Client: The target is an FYR N-terminal domain-containing protein from Spirurina: MAHAEFREIETNRKRKKADSSLDDFDELDASSSKRYREELLKQTTDLQYQLHKLEKEKERAVKIQSDLIKKYRAIVTALSGLQIKMKGEDLVQVESIFEPGQFFVFKVENWGKSISLLETDYAAKWSSQIEEYLGGRNSTPAFLAAVTLALDEKSQSASSVHSFNFSD

The starting design is an 84-residue minibinder: SSEEEREAERLLEALRRALAERDPDLAAKLRSAKGRPGRNYRPGGPPQPALIVEKEGLTDADVRRVKRIYREAVPSPYELVILQ

Predicted complex (target, then binder):
């Protein structure tokens, strides 16, 4: 009796008042579906807003990073006279601003701990500097500096045809 | 030297055979590639012999896979360098 009484009370509180249980069931089903669809719409709208916000944040971060890389590369070129381009994962092209269209190819591994100069047609023109500065001085920076000085001297001589070399 | 050129040709042919066995699509891409001997100049060390292969249109993934196959299947003191 106690079990039946508690269950009867609980069942009645669920509002089976309308004895047309098919109609009540249809109304509850429709009301439940409406609430479910409204919750999905809210969830979808919230996710779309979050996605848009993250996309905007990503676009800003990418732009800032791109601008910083461009600035860094421009500064390195202005200070060194060298344009440095990555070619794949471990090859680096190095082009002097004094001789556009010609470039060295370096193999650079372990974040610069292992560097070697590839023998290309252009590198072959610099065999004395390779021997002296890469071989003799163990110094890639000295090699590139020697190339830069030689090219700068060539450029100065070409543009100063009218100037006399009085200091010689 | 002609000895280095013959060795580079032998190594390139060995690489082509290894590619044909392991990755025929990549082998087709490299059929037209040109190879030559060269050296990698290291600061303070002796020059390292290299097989230099030129082929446009290779992706970074292509290059990694060719280098892996070369390392595994073509024993050589020559380092493989791919100009993509």
């Amino acid at each position: 009796m106690a079990h039946a009484e508690f269950r009867e009370i609980e069942t009645n509180r669920k509002r089976k008042k309308a004895d047309s249980s098919l109609d009540d069931f249809d109304e509850l089903d429709a009301s439940s579906s409406k609430r479910y669809r409204e919750e999905l719409l809210k969830q979808t709208t919230d996710l779309q807003y979050q996605l848009h916000k993250l996309e905007k944040e990503k676009e800003r971060a990418v732009k800032i990073q791109s601008d910083l890389i461009k600035k860094y590369r421009a500064i390195v070129t202005a200070l060194s006279g060298l344009q440095i381009k990555m070619k794949g994962e471990d090859l680096v092209q190095v082009e002097s601003i004094f001789e556009p269209g010609q470039f060295f190819v370096f193999k650079v591994e372990n974040w610069g701990k292992s560097i070697s100069l590839l023998e290309t047609d252009y590198a072959a023109k610099w065999s004395s500097q390779i021997e002296e500065y890469l071989g003799g001085r163990n110094s890639t920076p000295a090699f590139l500096a020697a190339v830069t000085l030689a090219l700068d001297e060539k450029s100065q001589s070409a543009s100063s045809v009218h100037s006399f070399n009085f200091s010689d | 030297s002609s000895e280095e050129e013959r060795e580079a040709e032998r190594l390139l042919e060995a690489l082509r055979r290894a590619l044909a066995e392991r990755d025929p699509d990549l082998a087709a891409k490299l059929r037209s590639a040109k190879g030559r001997p060269g050296r990698n100049y290291r600061p303070g060390g002796p020059p390292q012999p290299a097989l230099i292969v030129e082929k446009e249109g290779l992706t970074d993934a292509d290059v990694r896979r060719v280098k892996r196959i070369y390392r595994e299947a073509v024993p050589s003191p020559y380092e493989l360098v791919i100009l993509q």

Where do they meet?

Consultant: Binder strand 1 pairs with the backbone of target L117 and E119, and the next loop reaches target L134 and N138. Strands 2 and 3 cover target L118 and L91, while helix 3 faces the target's acidic E89 and D90. Every structure and outcome here is computed, not measured.

Client: The first mutant swaps P to G at position 43, K to P at 67 and V to I at 81. The originals touch target N138, D90 and L91/L118, respectively. Does it bind more or less tightly?

Consultant: Far less tightly, by prediction. No reliable pose emerges. Proline probably disrupts helix 3 besides removing a salt bridge, though simultaneous swaps obscure the cause.

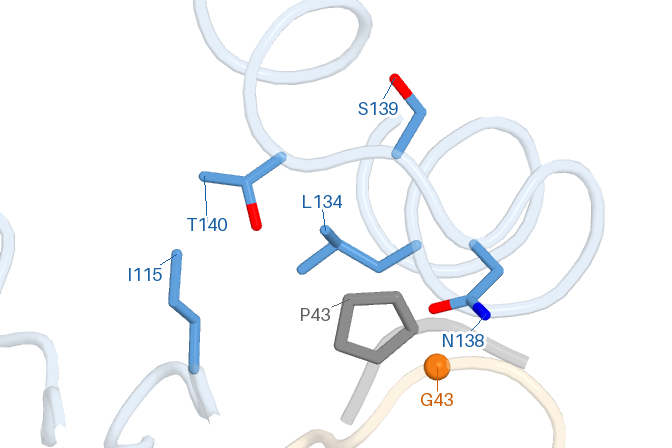
P to G at 43 near target L134 and N138, with the old side chain gray, the new orange and target residues blue. Dashes in these pictures mark polar contacts in a single prediction; the text counts only contacts that most of the models share.

Client: Could R to F at 36, Y to W at 41 and V to A at 81 boost binding? R36 and Y41 hydrogen-bond to target E119, Y41 also lies against target L117 and I130, and V81 covers the two target leucines.

Consultant: No, predicted binding falls, and placement is uncertain. Tryptophan may be too bulky there, and alanine too small.

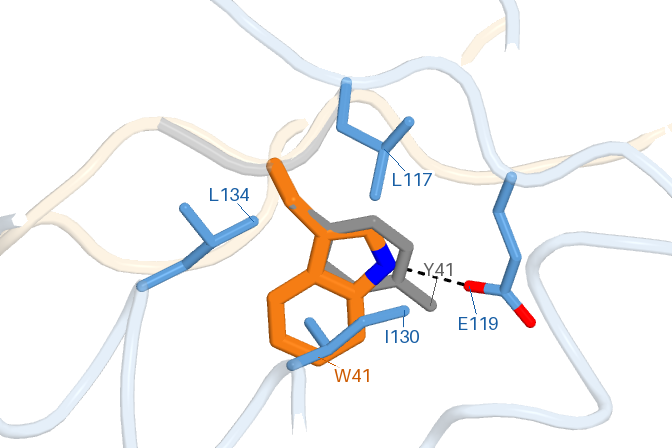
Y to W at 41, with target L117, E119 and I130.

Client: Take Y to V at 41, V to T at 81, and R to F at 64, where arginine salt-bridges target E89. Gain, loss or wash?

Consultant: A large predicted loss, with no dependable pose. Losing the ring at 41 and the charge at 64 could weaken two separate anchors.

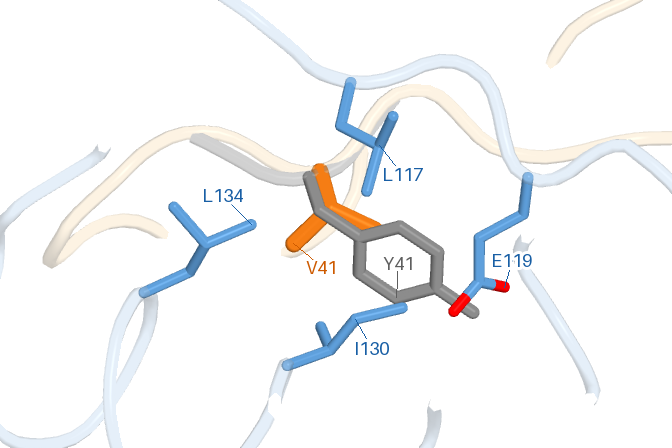
Y to V at 41, with target L117, E119 and I130.

Client: Say we swap R to H at 42, P to G at 43 and K to V at 67. R42 grazes target I115, S116 and L134, while the others meet target N138 and D90. Any change?

Consultant: A predicted loss, again without a clear pose. Glycine may loosen the loop, and valine cannot form a salt bridge.

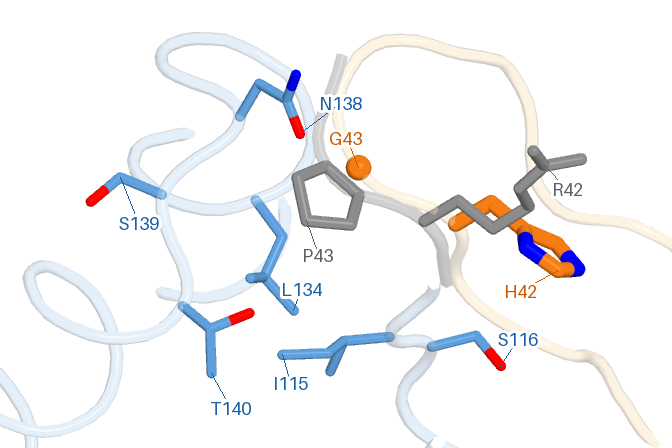
P to G at 43 and R to H at 42, with target S116, L134 and N138.

Client: Is the binder better with I to F at 52, D to T at 60 and V to W at 81? I52 and V81 rest on target L118, and D60 sits near the like-charged target E89.

Consultant: No, it is predicted to be poorer. F52 touches target L118 and E119, and W81 spans target D90, L91, K107 and L118. But binder R39, R64 and E79 lose packing, suggesting that the rings displace their neighbours.

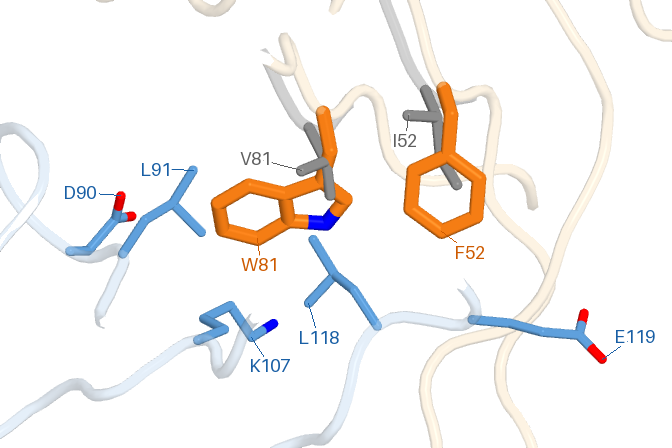
V to W at 81 and I to F at 52, with target L91, K107 and L118.

Client: Next come L to F at 30, Y to F at 41 and I to R at 52. L30 has no steady contact, Y41 hydrogen-bonds to target E119, and I52 touches target L118. Tighter or weaker?

Consultant: Far tighter in the prediction, making this the best design so far, and all three swaps carry forward. F41 gives up the hydroxyl's bond but keeps its packing and strand pairing. R52 still covers target L118 and adds a hydrogen bond to the E119 backbone, which may explain part of the gain. F30 stays out of contact. Elsewhere, binder K67 gains a salt bridge to target E109, while R36 loses its hydrogen bond.

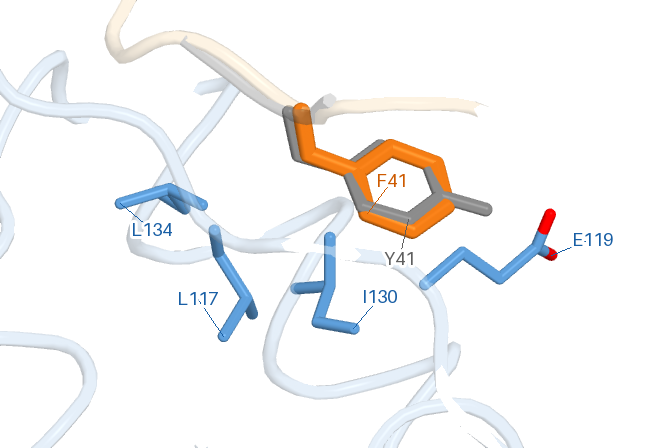
Y to F at 41, with target L117, E119 and I130.

Client: Could R to Q at 42, D to K at 60 and E to W at 79 improve on that? R42 now touches target S116, D60 hydrogen-bonds to target E89's backbone, and E79 salt-bridges target K107.

Consultant: No, modelled binding weakens. All three replacements merely brush the target. The two acids' bonds may outweigh their repulsion from nearby target glutamates.

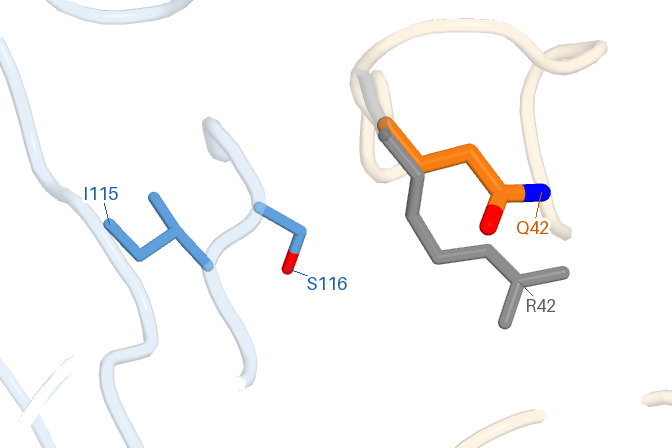
R to Q at 42, with target I115 and S116.

Client: Consider P to L at 43, R to Y at 64 and V to L at 81, currently against target L134/N138, E89 and L91. Gain, loss or wash?

Consultant: A large computed loss, leaving no trustworthy pose. Proline's rigidity or arginine's charge may be missed.

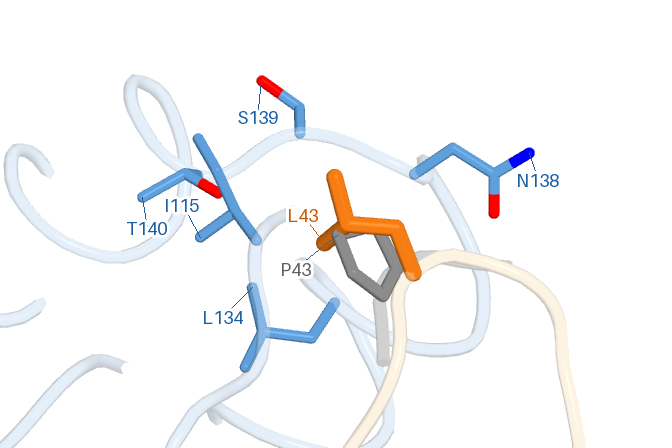
P to L at 43, with target L134 and N138.

Client: Suppose we swap V to A at 66, S to T at 76 and L to I at 83. Only L83 reaches the target, skimming L91. Any change?

Consultant: A predicted gain, so this becomes the best design so far and the base for further swaps. I83 still skims target L91, and the others make no lasting contact. The contacts don't explain the improvement.

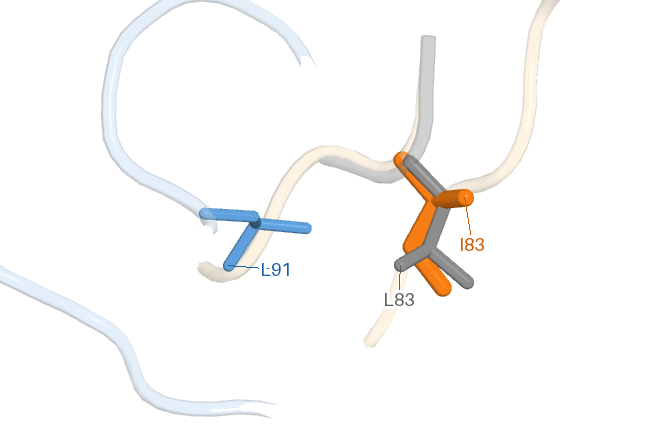
L to I at 83, with target L91.

Client: Is it better with R to P at 31, R to M at 52 and D to N at 60? R31 has no steady partner, while R52 and D60 bond to the target backbone at E119 and E89.

Consultant: No, far poorer by prediction. Both hydrogen bonds vanish, and M52 hardly reaches target L118, although N60 still rests on target E89. P31 may also distort helix 2.

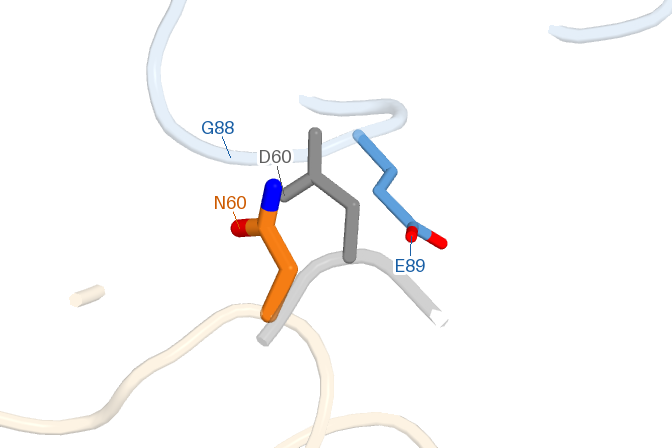
D to N at 60, with target G88 and E89.

Client: What about R to E at 65, A to S at 73 and P to D at 75, all without steady target contacts? Tighter or weaker?

Consultant: Predicted binding is much weaker. The replacements remain out of contact, yet binder L80 and Q84 lose contacts with target K107 and G88. The cause is unclear, though added negative charge may suit this acidic site poorly.

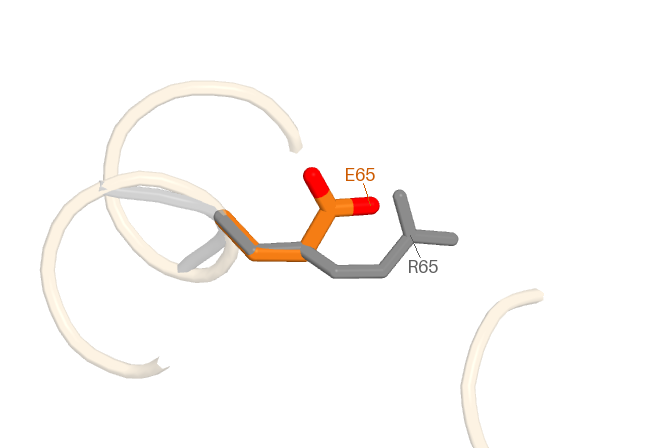
R to E at 65, with the old binder laid onto the new pose and no target residue near enough to draw.

Client: Could R to I at 39, F to Y at 41 and R to M at 64 help? The arginines salt-bridge target E119 and E89, and F41 lies against target L117, E119 and I130.

Consultant: No, binding is expected to drop. Strand pairing survives, but both salt bridges go, a plausible cause. Y41 regains its bond to target E119 but stops packing against L117.

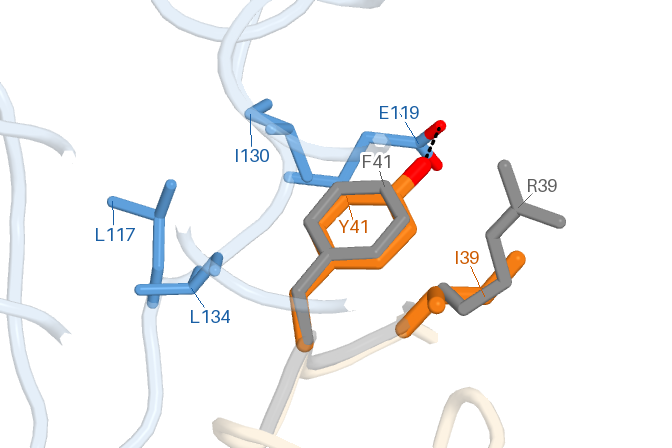
F to Y at 41 and R to I at 39, with target L117, E119 and I130.

Client: Try R to D at 42, R to H at 52 and D to E at 60. R42 brushes the target around S116, and the others hold their bonds to its backbone. Gain, loss or wash?

Consultant: A large predicted loss. D42 hydrogen-bonds to target S116 and E60 keeps the E89 bond, but H52 loses the bond to target E119, and binder K67 parts from target E109. Those losses, or the more negative charge, may be responsible.

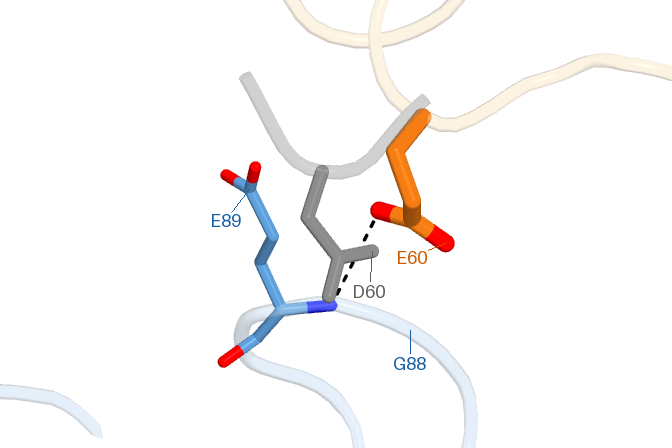
D to E at 60, with target G88 and E89.

Client: Say we swap R to Y at 39, R to K at 42 and K to M at 67. R39 salt-bridges target E119, R42 is peripheral, and K67 bridges target D90 and E109. Any change?

Consultant: A steep fall in predicted binding. Y39 keeps the strand pairing and K42 meets target S116, but M67 only grazes target K107. The missing salt bridges are the likely reason.

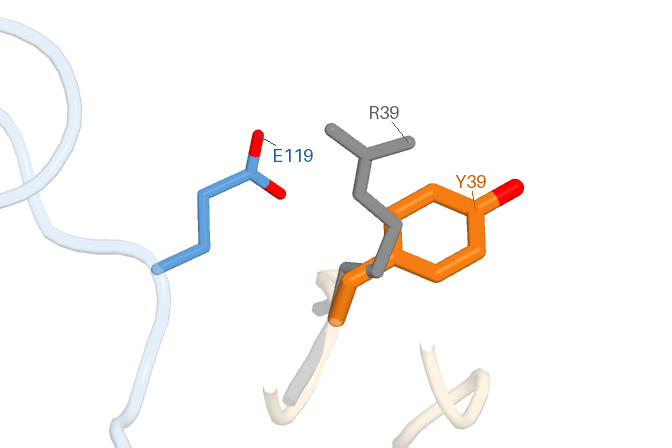
R to Y at 39, with target E119.

Client: Is the binder better with G to M at 44, K to Y at 67 and I to M at 82? G44's backbone bonds to target L134 and N138, K67 holds those two acids, and I82 skims target L91.

Consultant: No, it is predicted to be far poorer, with no convincing pose. The loop may need glycine's small size, and tyrosine lacks lysine's charge.

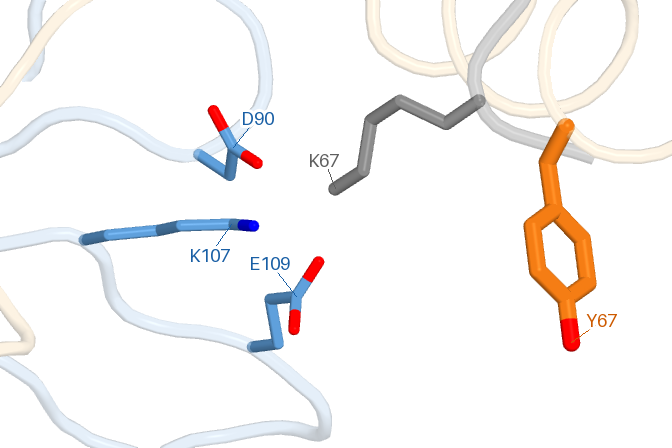
K to Y at 67, with the mutant laid onto the earlier design's pose beside target D90, K107 and E109.

Client: Which design comes out best?

Consultant: The one carrying F30, F41, R52, A66, T76 and I83, predicted to bind far better than the start, with a confidently modelled interface: SSEEEREAERLLEALRRALAERDPDLAAKFRSAKGRPGRNFRPGGPPQPALRVEKEGLTDADVRRAKRIYREAVPTPYELVIIQ

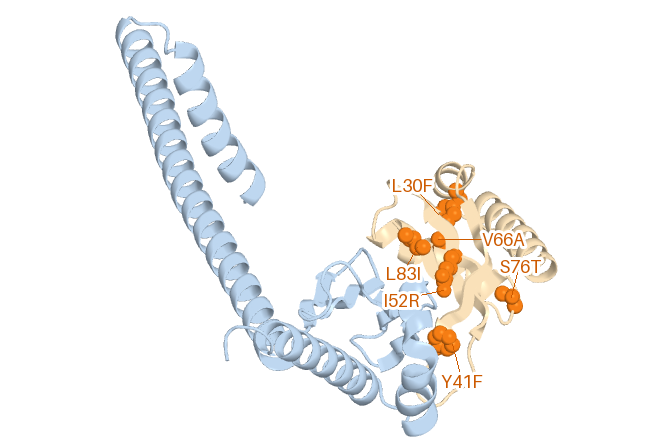
The final complex, with the target pale blue, the binder pale orange and side chains differing from the start as orange spheres.

Client: What does this target want?

Consultant: The swaps come in groups, so individual roles are inferred. The predictions favor strand pairing through binder positions 39 and 41, with phenylalanine at 41 against target L117 and I130, followed by proline at 43 and glycine at 44. They favor arginine at 52 and aspartate at 60 bonding to the target backbone, glutamate at 79 facing target K107, and a modest valine at 81 on target L91.

They also favor positive side chains at 39, 64 and 67, facing target E119, E89 and D90/E109. Avoid neutralizing those positions, putting proline in the helices, or crowding the target's leucines with large rings at 52 and 81.